# Fitting an antibody to a nucleotidyl transferase domain

How can one antibody cover an oily helix and also satisfy the charged side chains around it? This site on a polymerase nucleotidyl transferase domain-containing protein from Microbacteriaceae sets exposed leucines and a phenylalanine beside an arginine and a cluster of aspartates. All structures and binding outcomes here are computed rather than measured.

Target: MSTTAQQASAPRPPGRGETLDVVVARAGDLRRALAPLGARSISVFGSVARRSERPDSDVDLLVDLEADVGLFALLRMQGIAQEILGMSVDLVPRADVKADIAKSIAKDEIRL

Starting antibody variable domains: VH: QVQLTESGPGLVAPSQSLSITCTVSGFSKNANVKHWVRQPPGKGLEWLVVINRYIENYYNSALKSRLSISKDNSKSQVFLKMNSLQTDDTAMYYCARGDIMDYWGQGTTLTVSS VL: DIELTQSPATLSVTPGDSVSLSCRASQSVSDDLHWYQQKSHESPRLLIKYASELMSGIPSRFSGSGSGTDFTLSINSVETEDFGMYFCQQASHYPATFGGGTKLEIK

Co-folded model of the target and the binder:
């Protein structure tokens, strides 16, 4: 007679280096919520993408925007992403990234 | 426990330049987006600039030629600089944070007078 | 720039009255319209975001409605601490703009 271990308690908050897994798990929700507002694609970069985040690190998301998406629409998208992830988010449009930062992003970027 | 504190020179002469400091203290997940807003005495609010860690600053186009931003990350400070001051630049200057300015500093008064 | 026209400019009421403050945008701002209260000698305080979402800690006597170009802030049974200036602000179009304000004052 086989014995299956019961599931323990409810899921815990992500530990150090586990934030990327949470973000990837919610990628579909992010795409569905942000695409109608003009997000063509979403990627994660920075310390979360490297699995080197501190507990208080923001989640850095890179977004490719449709034409005519304004600054405040971008800020609204950021708020929606924060609600979906339950974490602080920096949502960054690829077209507006400073040149020196763009090189750093290219090294880390993970498409969602 | 996030606080925003503005400080500045108080009184300056016309044609001079201004630097107003916003100092951020405490931890907050929404601290990465900051705004500057001003309010002339007895008048409404005018948005000046939004600042983000990774992208170029977005300035109110009417004032863009006179405004610039600098930062001192070691002290968690952002500096609003304004050139060619005139008497109608007299106002309370606020920094605010968040996507929709949900937290504001107490403001600092600038008077531009001969 | 999007112009936000607030009316009336001044609203004189007795505590206990219910009031409505109007904000009209020169073109659609969808629901990207936010309401602030500013009491004398204080910084603005965000009351309502996205037309109708009441901020945490704001009394339930405050409510917001509207979409597109016409927005209303309502206060059921005004309290003495409610007197001050009220501003609407749009965040749909660059640059962000504020209305001229409505002064709520004691009759």
């Amino acid at each position: 007679m086989s014995t299956t271990a019961q599931q323990a308690s409810a899921p815990r908050p992500p530990g150090r280096g586990e934030t990327l897994d949470v973000v990837v798990a919610r990628a579909g929700d992010l795409r569905r919520a942000l695409a109608p507002l003009g997000a063509r694609s979403i990627s994660v970069f920075g310390s979360v993408a490297r699995r080197s985040e501190r507990p208080d690190s923001d989640v850095d998301l890179l977004v490719d925007l449709e034409a005519d998406v304004g600054l405040f629409a971008l800020l609204r998208m950021q708020g929606i992403a924060q609600e979906i992830l339950g974490m602080s988010v920096d949502l960054v449009p690829r077209a507006d990234v400073k040149a020196d930062i763009a090189k750093s992003i290219a090294k880390d970027e993970i498409r969602l | 426990q996030v606080q925003l504190t503005e400080s500045g020179p108080g009184l300056v002469a016309p044609s001079q330049s201004l630097s107003i400091t916003c100092t951020v203290s405490g931890f907050s997940k929404n601290a990465n987006v900051k705004h500057w807003v001003r309010q002339p005495p007895g008048k409404g609010l005018e948005w000046l600039v939004v600042i983000n860690r990774y992208i170029e600053n977005y300035y109110n186009s009417a004032l863009k030629s006179r405004l610039s931003i600098s930062k001192d990350n070691s002290k968690s400070q952002v500096f609003l600089k304004m050139n060619s001051l005139q008497t109608d630049d007299t106002a309370m200057y606020y920094c605010a944070r968040g996507d929709i300015m949900d937290y504001w500093g107490q403001g600092t008064t600038l008077t531009v007078s001969s | 720039d999007i112009e936000l026209t607030q009316s009336p400019a001044t609203l004189s009421v007795t505590p206990g009255d219910s009031v409505s403050l109007s904000c009209r945008a020169s073109q659609s701002v969808s629901d990207d319209l936010h309401w602030y209260q500013q009491k004398s000698h204080e910084s603005p305080r965000l009351l309502i975001k996205y037309a109708s979402e009441l901020m945490s800690g704001i009394p339930s006597r405050f409510s917001g409605s509207g979409s597109g170009t016409d927005f209303t802030l309502s206060i059921n049974s005004v309290e003495t601490e409610d007197f001050g200036m009220y501003f609407c602000q749009q965040a749909s179009h660059y640059p962000a703009t504020f209305g001229g304000g409505t002064k709520l004052e004691i009759k």

Numbering is sequential along each chain. Antibody residues are marked heavy or light, and unmarked residues belong to the target.

## Light Y94K

Light Y94, in CDR-L3, only grazes target L71. With lysine there, predicted binding is weaker, and the starting design stays. The variant has no reliable modelled pose, so contacts cannot explain the loss.

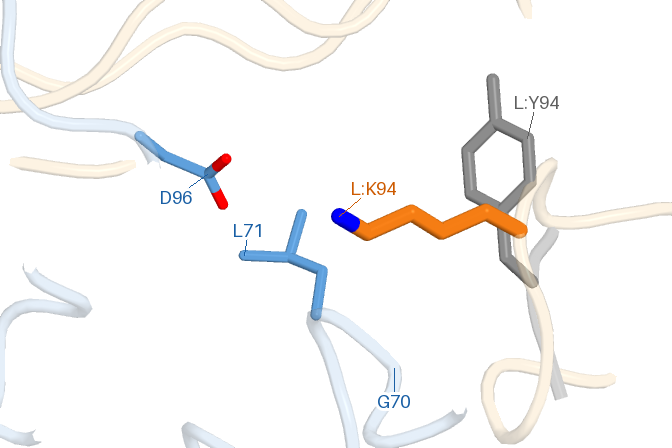
Light Y94K near target G70, L71 and D96, with the old side chain gray, the new one orange and target residues blue. These views use one predicted model apiece and draw its polar contacts as dashes; the text goes by what most predictions agree on, which may be fewer bonds.

## Heavy Y54K/D102A

Heavy Y54, in CDR-H2, lies against F45, D60, D90, V92 and I101 and hydrogen-bonds to D60. Heavy D102 has no steady target contact. The pair is predicted to stabilize the complex and is kept.

The lysine forms a salt bridge with D60 and still touches D90 and V92, while the alanine makes no steady contact. A positive charge probably suits this acidic patch, though neither mutation is tested alone.

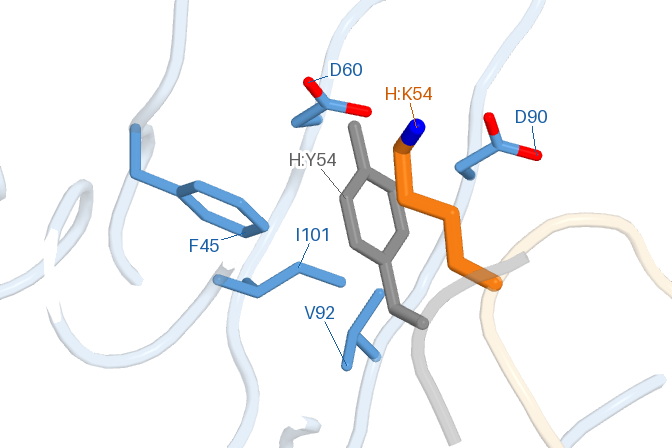
Heavy Y54K among target F45, D60, D90, V92 and I101.

## Heavy Y58G and light A91V

Heavy Y58 rests on L71, and light A91 on F72. This variant is predicted to bind better and becomes the best design so far.

The glycine all but releases L71, the valine keeps F72, and heavy D99 gains hydrogen bonds to Q78 and Q82. Valine may fill space better, or removing the tyrosine may let the loops settle.

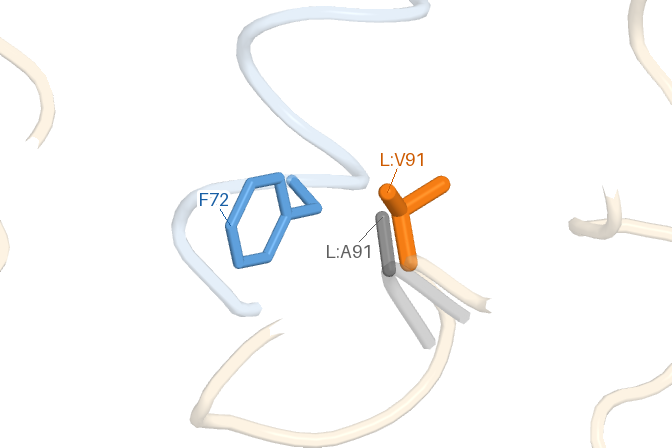
Light A91V beside target F72.

## Heavy V50R and light Y50L

Heavy V50 contacts L71, while light Y50 lies along R76. Predicted binding is far weaker, and both mutations are dropped.

The pose shifts: the arginine sits against L71, the leucine meets F72 instead of R76, and heavy V33 loses L75. Burying a charge against a hydrophobic surface is one likely cost.

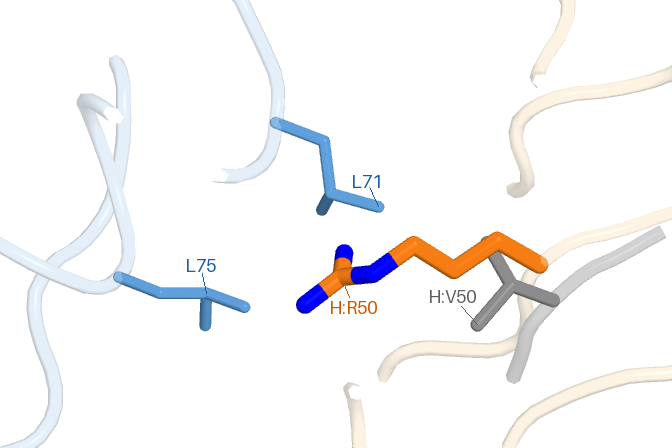
Heavy V50R near target L71 and L75, with the old antibody laid onto the new pose.

## Heavy D99Q

Heavy D99, in CDR-H3, touches L75 and G79 and hydrogen-bonds to Q78, Q82 and the G79 backbone. Glutamine leaves predicted binding about the same and is not adopted.

The packing survives without those hydrogen bonds, and heavy R53 gains contact with D58. Perhaps the bonds only just repay the cost of stripping water from aspartate.

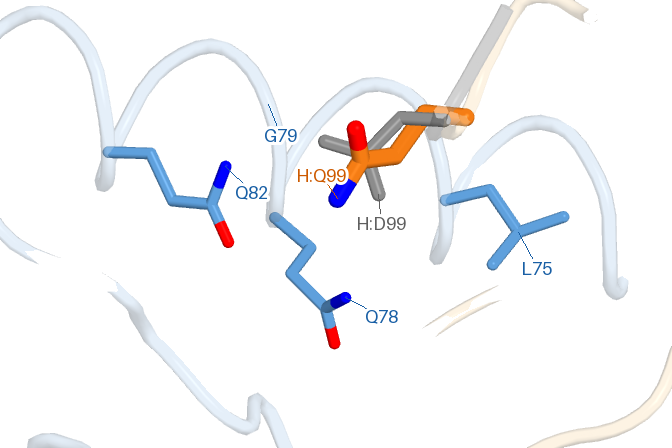
Heavy D99Q with target L75, Q78, G79 and Q82.

## Light E53G/V91T

Light E53 has no lasting target contact, and light V91 meets F72. Predicted binding is essentially unchanged, so the best design so far stands.

Threonine, shaped much like valine, keeps the F72 contact, which may explain the tolerance. The glycine stays out of contact, and heavy N32 and heavy D99 lose some hydrogen bonding.

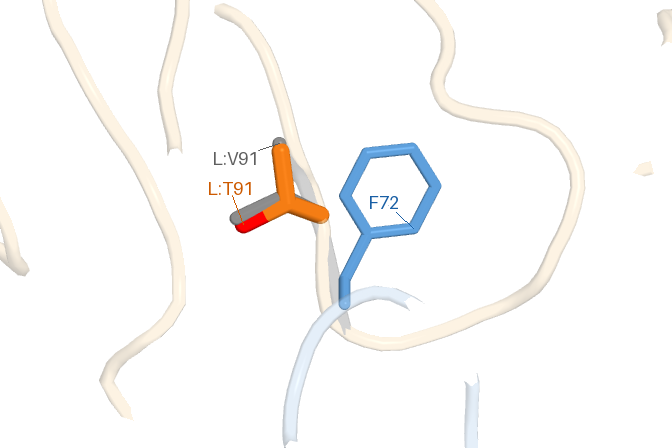
Light V91T beside target F72.

## Heavy N52L

Heavy N52, in CDR-H2, only brushes L75, Q78 and D90. Leucine is predicted to stabilize the complex and is carried forward.

It packs against L71. Nearby, heavy K54 gains F45 and a backbone hydrogen bond with K98, and heavy I55 reaches P93. A nonpolar side chain probably suits the helix better and helps seat the whole loop.

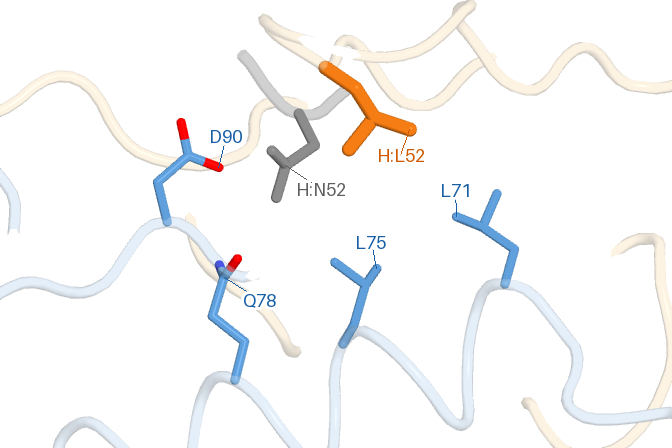
Heavy N52L with target L71, L75, Q78 and D90.

## Heavy I55F and light D32G

Heavy I55 rests on P93 and D96, and light D32 forms a salt bridge with R76. The variant is predicted to bind worse and is set aside.

Phenylalanine adds L74, but heavy L52 loses L71 and heavy K54 loses F45 and its K98 bond. Glycine gives up the salt bridge. Either mutation could be responsible.

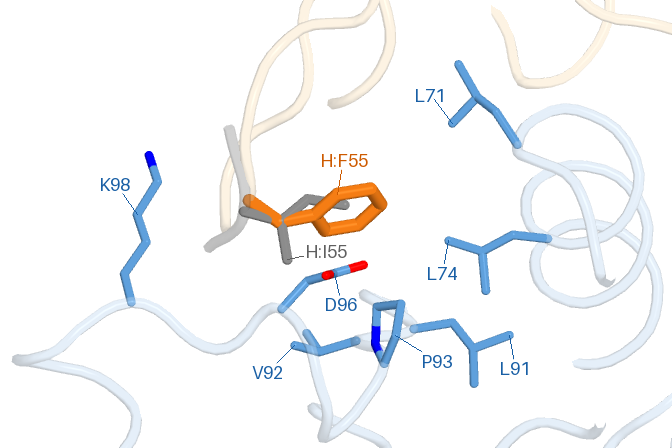
Heavy I55F near target L71, L74, P93 and D96.

## Heavy K54E/D99Y

Heavy K54 now bridges to both D60 and D90, while heavy D99 hydrogen-bonds to Q78, Q82 and the G79 backbone. These mutations are predicted to destabilize the complex severely, and neither is kept.

Glutamate puts a negative charge near D90. Tyrosine trades the aspartate's hydrogen bonds for one to E83. Charge reversal is the likelier culprit, although it is not isolated.

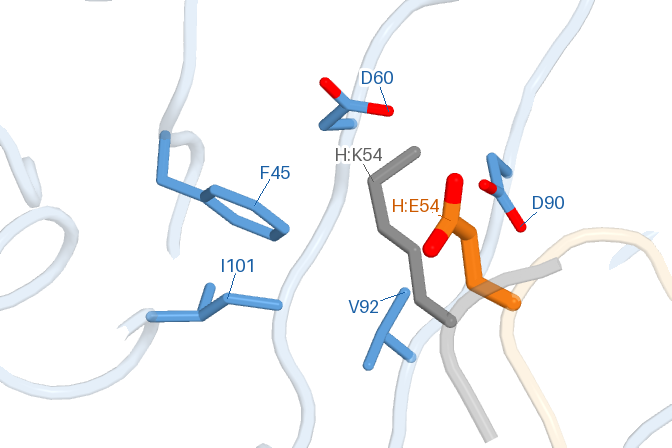
Heavy K54E among target F45, D60, D90, V92 and I101.

## Heavy I55Y and light V91M

Heavy I55 contacts P93 and D96, and light V91 contacts F72. Predicted binding weakens, so both original residues stay.

Methionine keeps F72, and tyrosine adds L71, L74 and a hydrogen bond to D96. Yet heavy L52 and heavy K54 lose the same contacts as with phenylalanine, suggesting that a ring at heavy 55 displaces its neighbors.

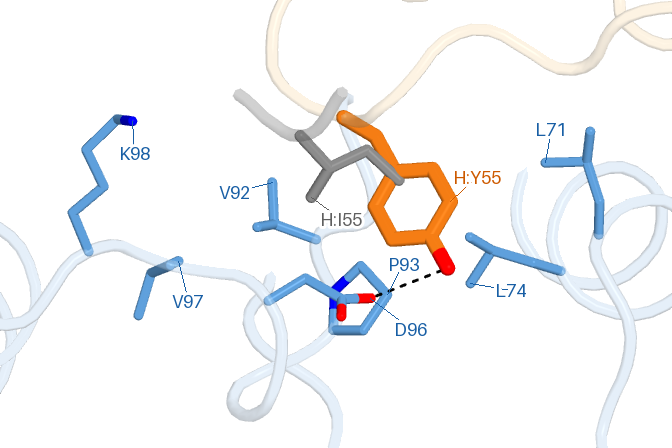
Heavy I55Y near target L71, L74, P93 and D96.

## Heavy V50L and light Y50R

Heavy V50 sits on L71, and light Y50 on R76. This pair is predicted to bind worse and is discarded.

Leucine extends the packing to L75, but the new arginine lies close to target R76. Repulsion between them plausibly outweighs any gain.

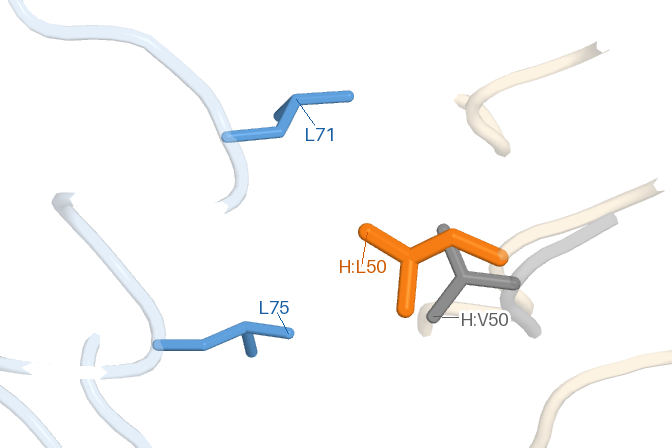
Heavy V50L with target L71 and L75.

## Heavy V33L and light Y94K

Heavy V33, in CDR-H1, touches L75, and light Y94 now rests on F72. Predicted binding is stronger, making this the best design so far.

Both new side chains keep those partners, while heavy L52 eases off L71. The longer leucine may fit L75 better. Light Y94K alone weakened predicted binding in the starting design, so either the leucine outweighs it or the changed surroundings accommodate it.

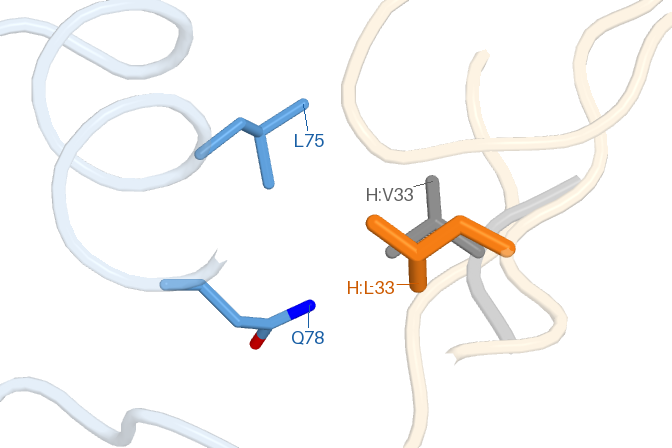
Heavy V33L with target L75 and Q78.

## Light K94L/A96L

Light K94 and light A96 both contact F72. The double mutation is predicted to destabilize the complex greatly and is rejected.

Both leucines touch F72, but heavy W47 loses F72 and heavy V50 loses L71. The added bulk probably crowds the junction of the two chains.

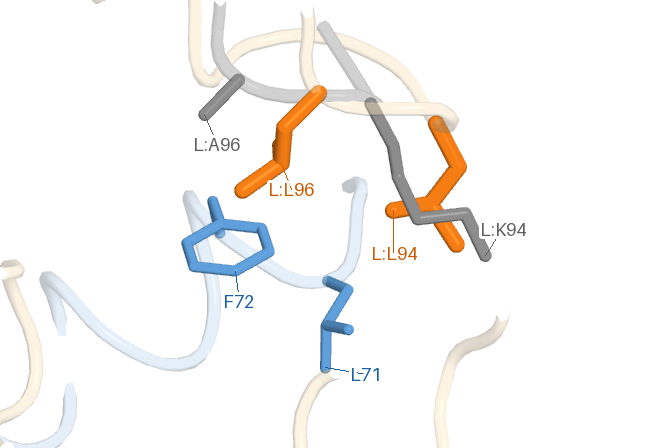
Light K94L/A96L beside target L71 and F72.

## Heavy L52M and light A96F

Heavy L52 now just skims L71 and L75, and light A96 touches F72. Predicted binding is much weaker, so neither mutation is retained.

Methionine packs against L71 and L75, and phenylalanine against L71 and F72, but heavy W47 and light K94 lose F72. This again points to crowding at light 96, without proving it.

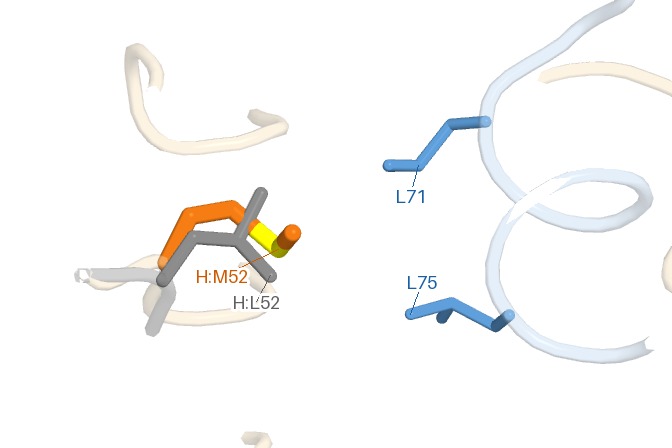
Heavy L52M with target L71 and L75.

## Heavy A31V and light A96S

Heavy A31 has no steady partner, while light A96 lies against F72. The variant is predicted to bind about equally well and is not taken forward.

Valine finds no steady partner either, and serine keeps F72. Small size seems to matter more than polarity at light 96.

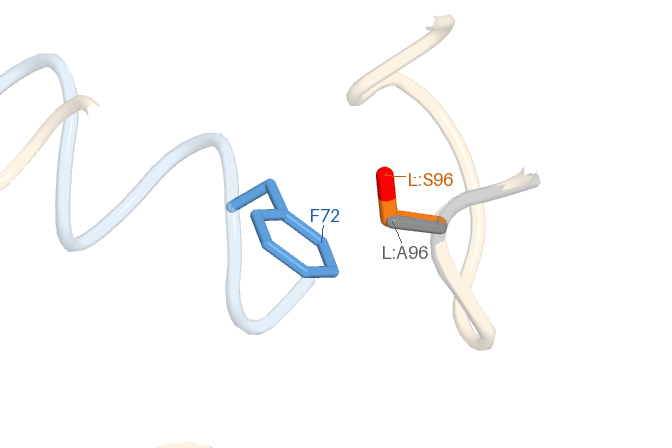
Light A96S beside target F72.

## Heavy L33G and light D32P

Heavy L33 covers L75, and light D32 pairs with R76. This variant is predicted to bind far worse and is dropped.

Neither new residue holds the target, and heavy D99 loses its bonds to Q78 and the G79 backbone. Lost packing, the lost salt bridge and altered loop shape may all contribute.

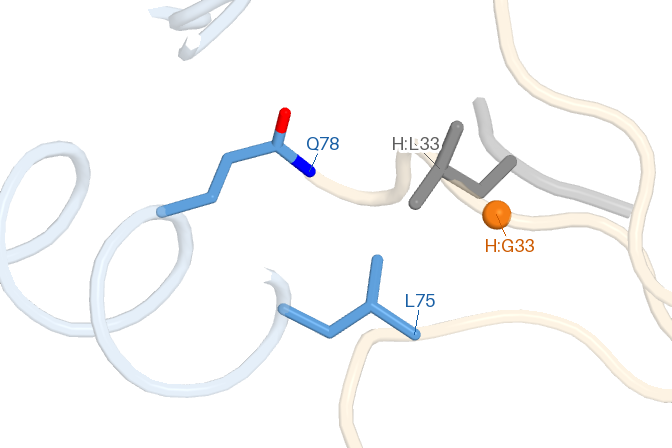
Heavy L33G with target L75 and Q78.

## The final design

The best design overall carries heavy V33L/N52L/Y54K/Y58G/D102A and light A91V/Y94K. It is predicted to bind far better than the start, with a confidently modelled interface.

Final sequences: VH: QVQLTESGPGLVAPSQSLSITCTVSGFSKNANLKHWVRQPPGKGLEWLVVILRKIENGYNSALKSRLSISKDNSKSQVFLKMNSLQTDDTAMYYCARGDIMAYWGQGTTLTVSS VL: DIELTQSPATLSVTPGDSVSLSCRASQSVSDDLHWYQQKSHESPRLLIKYASELMSGIPSRFSGSGSGTDFTLSINSVETEDFGMYFCQQVSHKPATFGGGTKLEIK

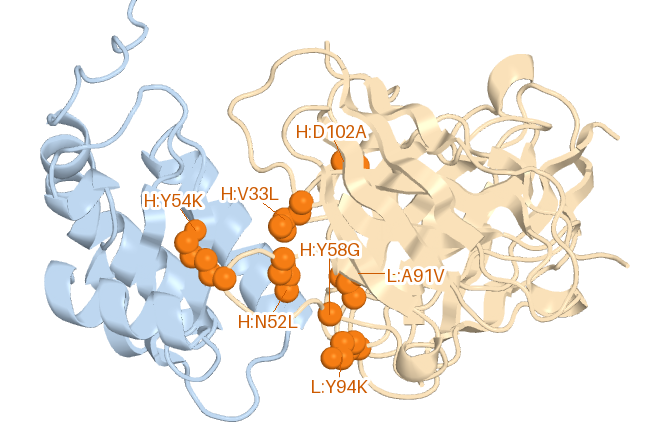
The final complex, with the target pale blue, the antibody pale orange and the mutated side chains as orange spheres.

## What this target wants

The predictions favor matched charges. Heavy R53 and heavy K54 answer the acidic cluster of D58, D60 and D90. Light D31 and light D32 pair with R76, with light Y50 alongside.

On the helix, they favor aliphatic side chains of moderate size: leucines at heavy 33 and 52 near L75, and valine at heavy 50 against L71. Target F72 is enclosed by heavy W47, light K94, a compact branched residue at light 91 and a small one at light 96. Aspartate and glutamine fare alike at heavy 99.

The predictions disfavor like charges facing D90 or R76, arginine at heavy 50, rings at heavy 55, bulk at light 96, and giving up the contacts of heavy 33 or light 32. These warnings come from paired mutations, so each is an inference. An added contact appears to help little when it costs neighboring residues their own.